Designing a nanobody against methionine sulfoxide reductase MsrB

The site on MsrB poses a problem of mixed chemistry. Aromatic and sulfur-containing side chains lie among arginines, acidic groups and small loop residues with accessible backbone. A binder must cover the nonpolar parts without stranding polar groups that give up their water. The target, peptide methionine sulfoxide reductase MsrB, is an enzyme that repairs oxidized methionine. No experiment stands behind what follows: all structures and binding outcomes are computed predictions.

Target sequence: MSDETASKVQKSDQEWREQLTPEQYQVTRCGGTERAFTGPYWDNKKPGRYYCIGCGKLLFDSETKYDSGSGWPSFWAPVEQDAVSLAEDTSYGMHRIEVRCADCEAHLGHVFNDGPQPTGLRYCMNGTALSFEERDE

Starting nanobody: QVQLQESGGGLVQAGGSLRLSCAASGTTYPLGYMGWYRQAPGKERELVAGIFVDGDTLYADSVKSRFTISRDNAKNTVYLQMNSLKPEDTAVYYCAAALSKTDMNIYWGQGTQVTVSS

Folding the sequences together gives this model.
């Protein structure tokens, strides 16, 4: 057996519903998207780290966060490639690339090619799927 | 596929006014969001103003009270009235749109230059 499943977080739907608020559950487990400019962190400029709301995995650092103007917190890269996993949106024909937490498979958002240097990528995340820990300086 | 065409840019003296227009094609229904963004040399693109299909608006603090965004839903056209222009408003202005308030995909126009001389 390869070791790729040893760190995966698995919980029942009921367990997730008990842990998460209804809004967090709808986003992370049902693939919902919060309305632009209504969720947390789209305008957060504080330095710090962003974690998966479901399992606590470190996903993004404020060093890659930028103001995309989209109404969602946006990053040009995750903390490392293995922090997230990517999947095509599941309809016939592709419209978007979904971004999920690598450990608990929470739906986080989508990634686009209209981002800034150095990657050219916009990881556009539902703020409801994240928690933020401010870095004290 | 949605396509956006900007117009109305140009050269204007400080204190002057310009009106930008952006027409969307490739859709038969009003777009859920349309907005104006700008990018000055050496700076990141920033939101200037946005407007939703229901009429809600947002403005960057730097343009509040001077700029007014409006839309014509029947024409899928967004407008930016820019008054009391300052040299720091000089930038390429981009029209942007999203299909709905929950669609993270952004359609971008090609941009129109606005230059404000002192």

Residues are numbered sequentially along each chain, without an antibody numbering scheme. Every mutation is in the binder, and each mutant is built on and compared with the parent sequence, meaning the best design so far.

Mutant 1. M104->L, in CDR3, is predicted to be a strongly affinity-reducing change. In the parent sequence, M104 nestles among target T33, W72, G109, F112, C124, M125 and N126, while its backbone hydrogen-bonds to target R122. With leucine, no reliable complex can be modelled. Both side chains are nonpolar, so the likely difference is shape: methionine is slender and flexible, whereas leucine branches and may not fit the same pocket. M104 stays.

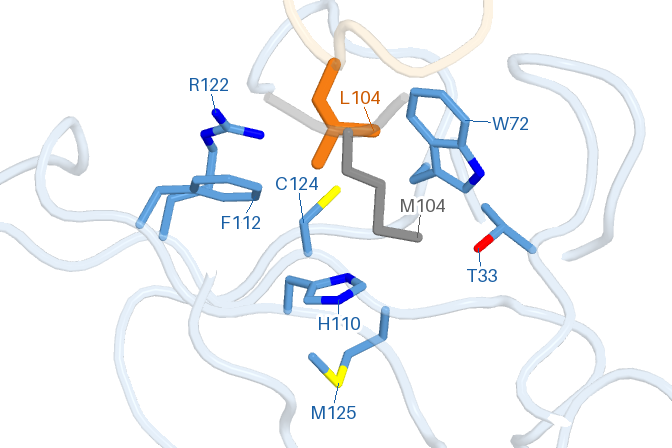
M104->L, with the old side chain in gray, the new one in orange and target residues, including W72, F112 and C124, in blue. Throughout, dashed lines are the polar contacts of just the one model drawn; only those that persist from model to model count as bonds in the text.

Mutant 2. With V53->I in CDR2 and N105->G in CDR3, predicted engagement with the target likely remains steady. Neither residue at binder position 53 makes a lasting target contact. N105 rests against target F112, while glycine only grazes F112 and R122. Binder R45 gains a hydrogen bond to the backbone of target S68, but binder F52, I106 and W108 lose contacts with target F37, R122 and D114, respectively. These shifts may offset one another or simply matter little. The parent sequence is retained.

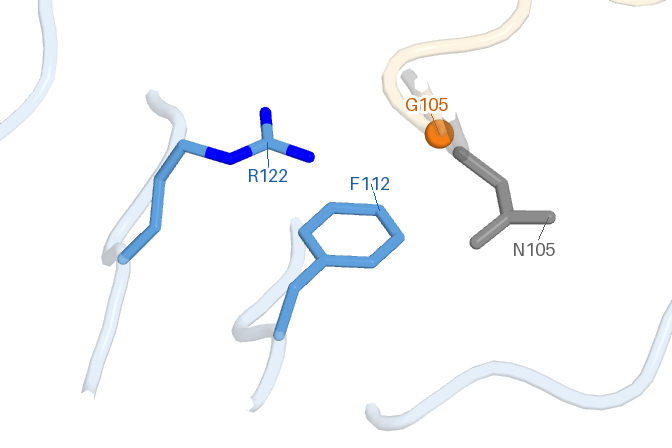
N105->G beside target F112 and R122.

Mutant 3. Computationally, the binder carrying K101->N and T102->K, both in CDR3, binds comparably to the parent sequence. K101 holds a positive charge near target R35. Asparagine removes that charge while preserving both the contact with R35 and a backbone-to-backbone hydrogen bond with target A36. However, the new K102 lies against target T33 and R35, as threonine does, so one repulsion may have been exchanged for another. The binder's F52 contact and W108 hydrogen bond again disappear. Neither mutation is kept.

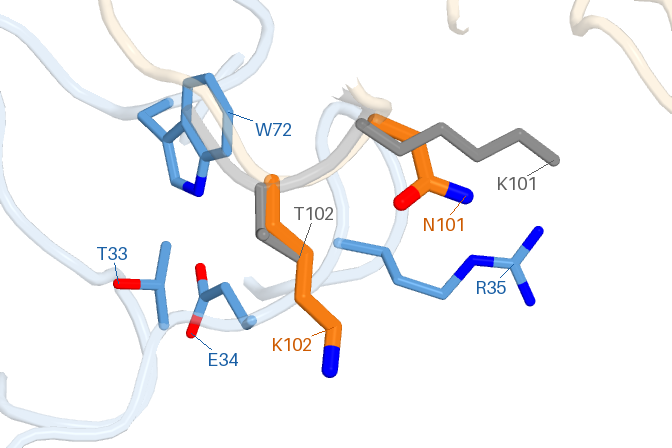
K101->N and T102->K with target T33, E34, R35 and W72.

Mutant 4. For the CDR3 mutant L99->S, predicted affinity stays level. Neither leucine nor serine has a steady hold on the target, which probably explains the tolerance. Binder F52 loses its contact with target F37, M104 its contact with target T33, and W108 its hydrogen bond to target D114. Since the outcome is unchanged, these particular contacts appear dispensable. The parent sequence stands.

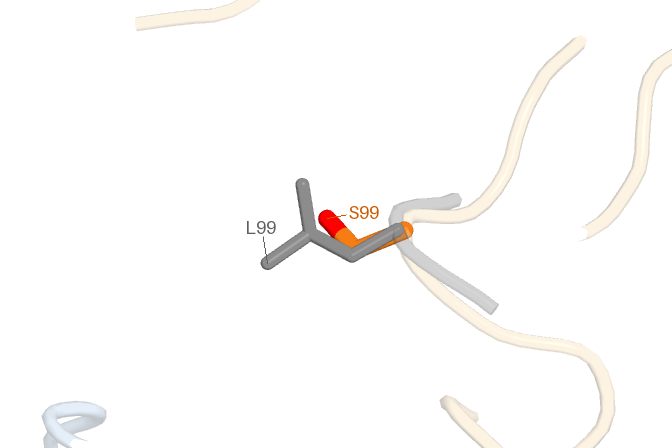
L99->S, with no target residue near enough to be drawn.

Mutant 5. With N105->V and I106->Y in CDR3, the modelled complex seems far more loosely bound. In the parent sequence, N105 meets target F112, and I106 fits against target S70 and R122. The mutant has no dependable docked arrangement, so there are no new contacts to read. Valine may constrain the loop backbone, or tyrosine may be too large for the space, but the pair cannot tell us which. Both are dropped.

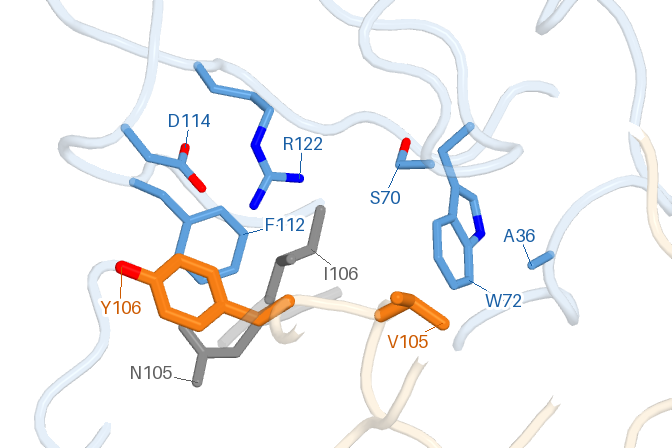
N105->V and I106->Y near target S70, F112, D114 and R122.

Mutant 6. The CDR2 pair D54->Y and L58->N is predicted to reduce affinity greatly. D54 sits at the edge of contact with target R35, and L58 covers part of the ring of target F37. The mutant cannot be placed on the target with confidence. It gives up both a negative charge near an arginine and a nonpolar partner for an aromatic ring, and either loss could be responsible. The parent sequence is unchanged.

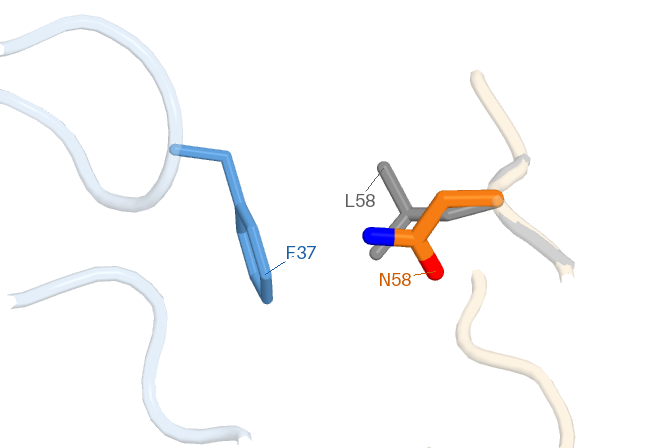
L58->N beside target F37, with the mutant laid onto the pose of the earlier design.

Mutant 7. With F52->M in CDR2, predicted engagement likely intensifies. Methionine lies against target F37, just as phenylalanine does. Binder framework residue L47 shifts its contact from target F37 to G69, and binder K101 no longer presses on target R35. A flexible thioether may accommodate the ring more easily than a rigid phenyl group and let the binder settle, although the contacts do not establish this. The mutant becomes the parent sequence.

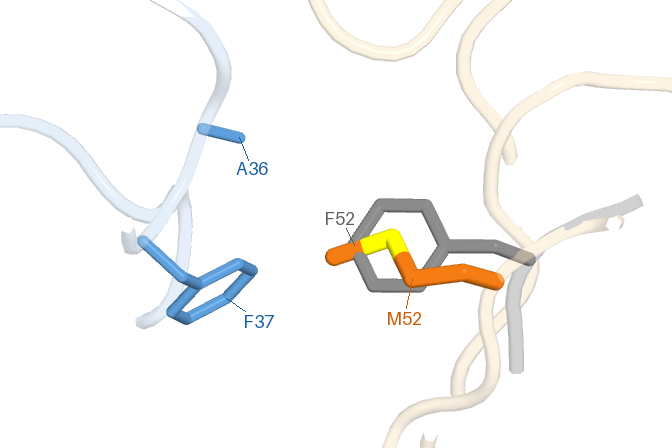
F52->M with target A36 and F37.

Mutant 8. The binder carrying L58->I, in CDR2, is computed to bind about as well as the parent sequence. Isoleucine preserves the contact with target F37 and also reaches target W42, while binder M52 picks up target A36. The added contacts bring no clear benefit, suggesting that either aliphatic isomer covers this aromatic surface adequately. L58 is retained.

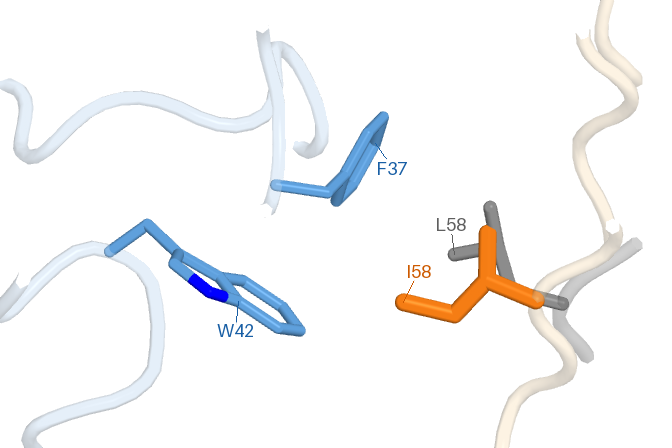
L58->I with target F37 and W42.

Mutant 9. For A98->L, in CDR3, predicted affinity rises. Alanine makes no steady contact, but leucine reaches the indole ring of target W72. Burying more nonpolar surface there is a plausible source of the gain. Elsewhere, binder K101 returns to target R35, and binder I106 gains target G69 while losing R122. The contact of binder L47 with target G69 and the hydrogen bond from binder W108 to target D114 are lost. L98 joins M52 in the parent sequence.

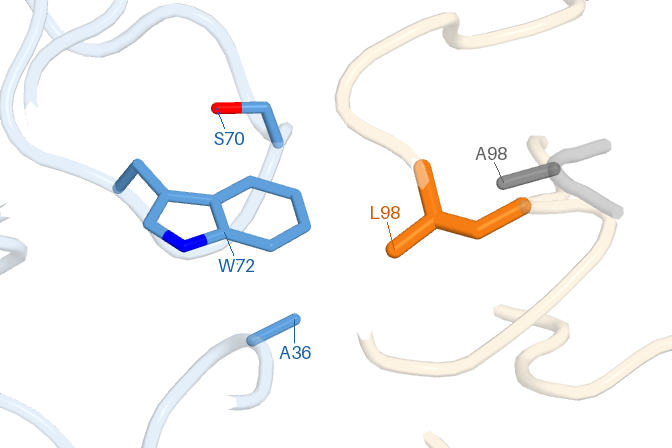
A98->L with target A36, S70 and W72.

Mutant 10. With M104->Q in CDR3, the complex seems more loosely bound in the prediction. Glutamine retains the contacts with target T33, W72, F112 and C124 and the backbone hydrogen bond to target R122. It even adds hydrogen bonds to target H110 and the backbone of C124. These probably fail to repay the cost of stripping water from an amide in a largely nonpolar pocket. Taken with the leucine result, this suggests a need for both an unbranched shape and low polarity. M104 stays.

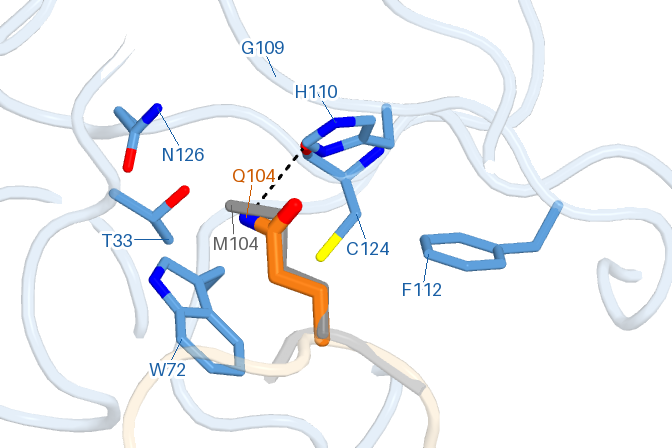
M104->Q among target T33, W72, H110, F112 and C124.

Mutant 11. N105->R, in CDR3, is an affinity-neutral change by prediction. Arginine leans on target F112 as asparagine does, and no other contact changes. With glycine also tolerated in mutant 2, this side chain seems to contribute little, although the valine of mutant 5 remains unresolved. The parent sequence keeps N105.

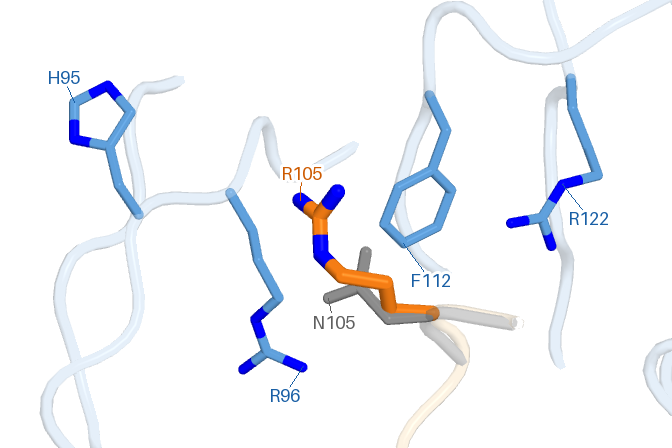
N105->R near target H95, R96, F112 and R122.

Mutant 12. With Y33->L in CDR1 and T102->Y in CDR3, predicted engagement likely fades. Binder L33 still meets target F37. Y102 keeps target R35 but exchanges T33 for E34. Binder Y37 gains a hydrogen bond to the backbone of target S68, and binder L47 and D103 gain target G69 and M94, respectively. Meanwhile, binder I106 loses target G69 and S70. That displacement may outweigh the gains, but it cannot be assigned to either mutation alone. Neither is kept.

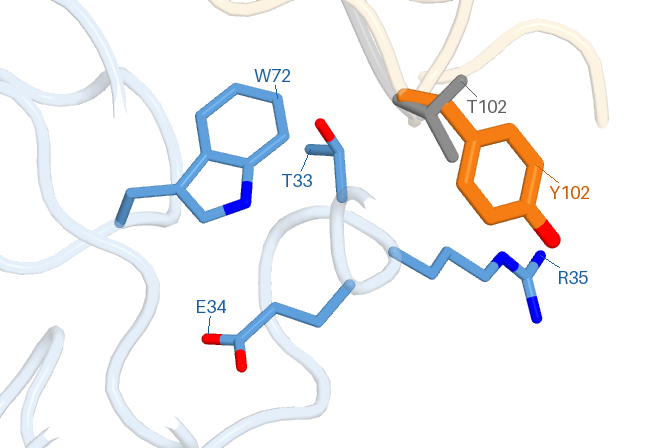
T102->Y with target T33, E34, R35 and W72.

Mutant 13. Computationally, the binder carrying I106->N, in CDR3, binds far less favorably than the parent sequence. Isoleucine lies against target G69 and S70. Asparagine keeps S70 and hydrogen-bonds to the backbone of target S68, but loses G69. This single mutation shows that the position matters. The new hydrogen bond is apparently a poor substitute for a close nonpolar fit against the loop, and I106 stays.

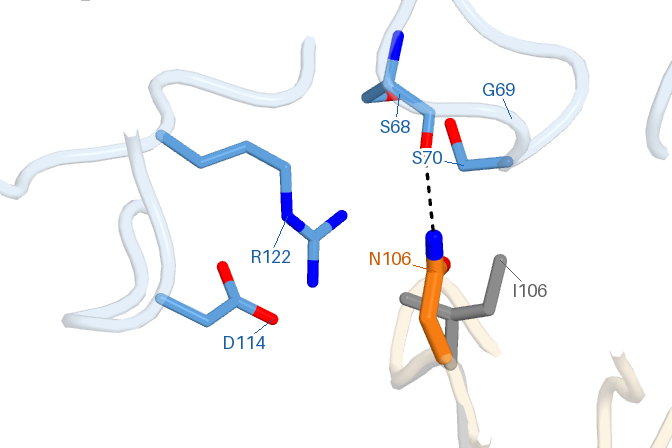
I106->N with target S68, G69, S70, D114 and R122.

Mutant 14. For Y33->F in CDR1 together with I106->V in CDR3, predicted affinity falls sharply. Phenylalanine preserves the contact with target F37, which binder L47 now also touches. Valine, one carbon smaller than isoleucine, reaches target S70 but no longer G69. A poorer fit at position 106 is plausible, though removal of the tyrosine hydroxyl may contribute. Both mutations are discarded.

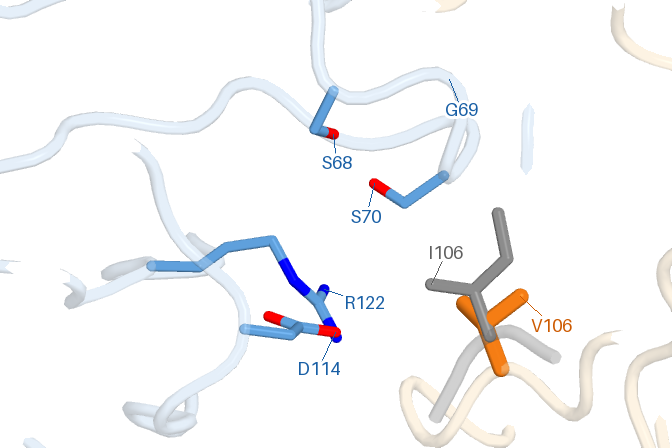
I106->V with target S68, G69, S70, D114 and R122.

Mutant 15. With D103->S and I106->V in CDR3, the predicted complex seems much more loosely bound. Binder position 103 stays peripheral: aspartate brushes target W72 and M94, and serine brushes W72 and R96. Valine again keeps target S70 and loses G69. Since this mutant shares I106->V and a large decline with the previous one, valine is the likelier cause, although it is never tested alone. The parent sequence stands.

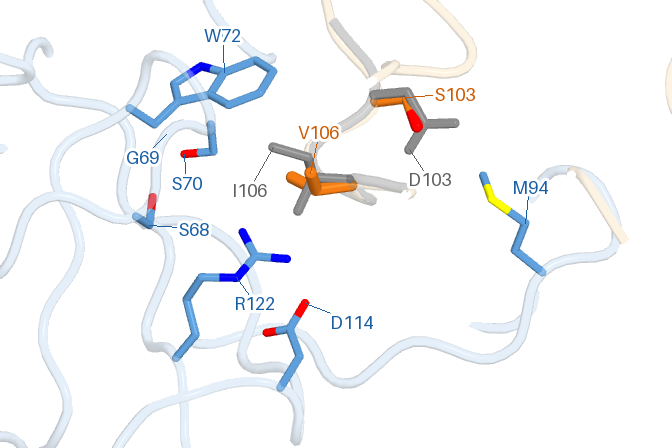
D103->S and I106->V near target G69, S70, W72 and M94.

Mutant 16. The CDR3 pair L99->R and K101->S is predicted to be affinity-enhancing. Binder position 99 still has no steady target contact. Serine replaces the like-charge encounter between K101 and target R35 with a hydrogen bond, and preserves the backbone bond to target A36. This is the most evident explanation, but a contribution from R99 cannot be excluded. Binder I106 loses target G69 even here, so that loss alone cannot explain the declines with asparagine and valine. Both mutations enter the parent sequence.

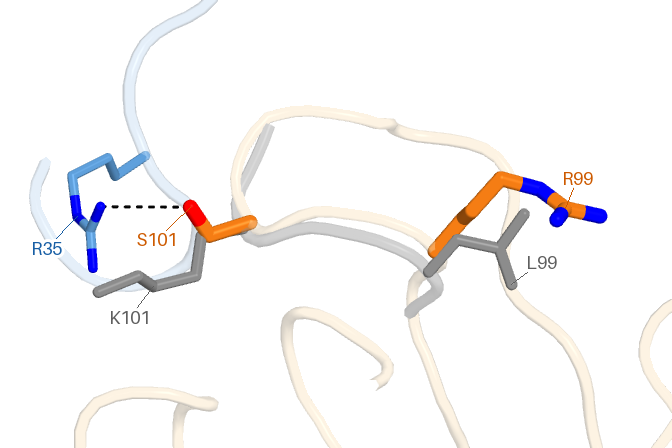
L99->R and K101->S with target R35.

Mutant 17. With D103->N in CDR3, predicted engagement likely remains steady. Aspartate only skims target W72, M94 and R96, whereas asparagine settles against M94. Neither removing the charge nor firming up this contact has a clear effect, as one might expect at the rim of an interface. D103 is retained.

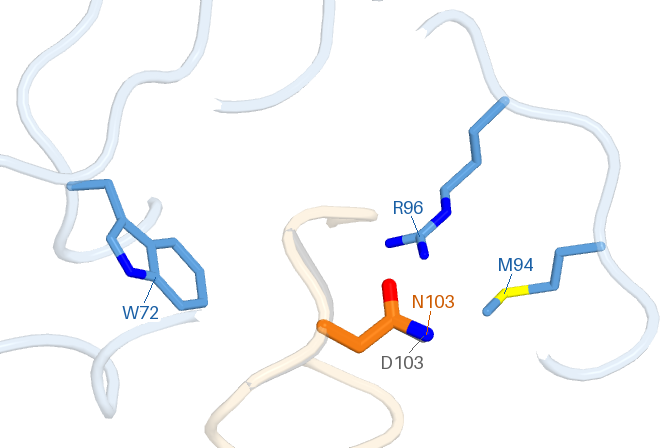
D103->N with target W72, M94 and R96.

Mutant 18. The binder carrying Y33->W in CDR1 and I106->W in CDR3 is computed to bind much worse than the parent sequence. The tryptophans keep the existing contacts, W33 with target F37 and W106 with target S70. Binder L47 gains target F37, and the backbone of binder D103 hydrogen-bonds to target R96, but binder M104 loses target M125. The bulky rings may disturb the seating of M104, though these modest shifts do not fully explain so large a decline. Neither mutation is kept.

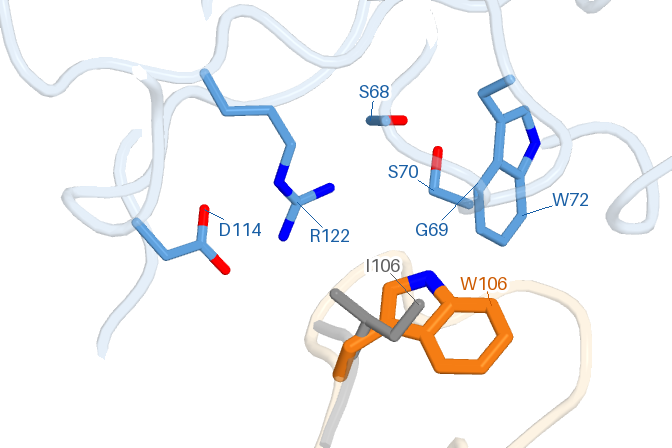
I106->W with target S68, G69, S70, W72, D114 and R122.

The best design overall is mutant 16, which carries F52->M, A98->L, L99->R and K101->S. It is predicted to bind far better than the starting nanobody, and its interface is modelled with confidence.

Final sequence: QVQLQESGGGLVQAGGSLRLSCAASGTTYPLGYMGWYRQAPGKERELVAGIMVDGDTLYADSVKSRFTISRDNAKNTVYLQMNSLKPEDTAVYYCAALRSSTDMNIYWGQGTQVTVSS

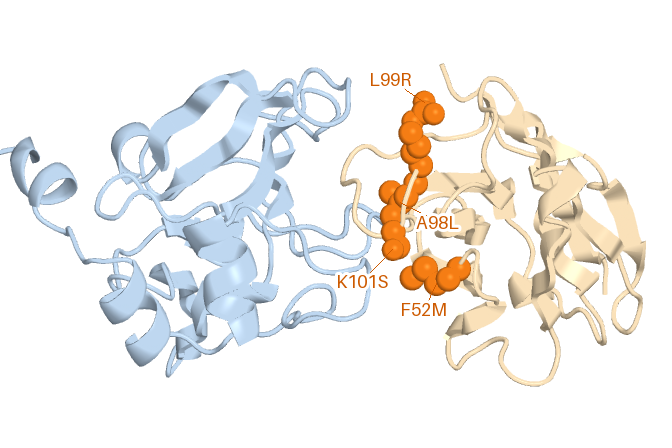
The whole final complex, with the target in pale blue, the binder in pale orange and the side chains that differ from the start as orange spheres.

What does this target want from a binder? The predictions favor methionine at binder position 104, in the pocket lined by target W72, F112 and C124, with its backbone bonded to target R122. They favor leucine at 98 against target W72, and isoleucine at 106 against target S70. Every mutant that replaces I106 fares far worse, although only asparagine is tested alone. Binder framework residue Y37 supports this region through a hydrogen bond to the backbone of target G69.

Around target F37, the predictions favor tyrosine at binder position 33, always varied alongside other mutations, and leucine or isoleucine at 58. Methionine is preferred to phenylalanine at 52, though it has no steady contact in the final model. Target R35 appears best served by neutral polar or acidic partners: in that model, binder S101 hydrogen-bonds to it, T102 rests against it, and D54 forms a salt bridge with it. Binder positions 53, 99, 103 and 105 seem more permissive.

The predictions argue against branching or polarity at binder position 104, against changing the size or polarity of I106, and probably against positive charge beside target R35. They also warn against trading a good nonpolar fit for an extra hydrogen bond.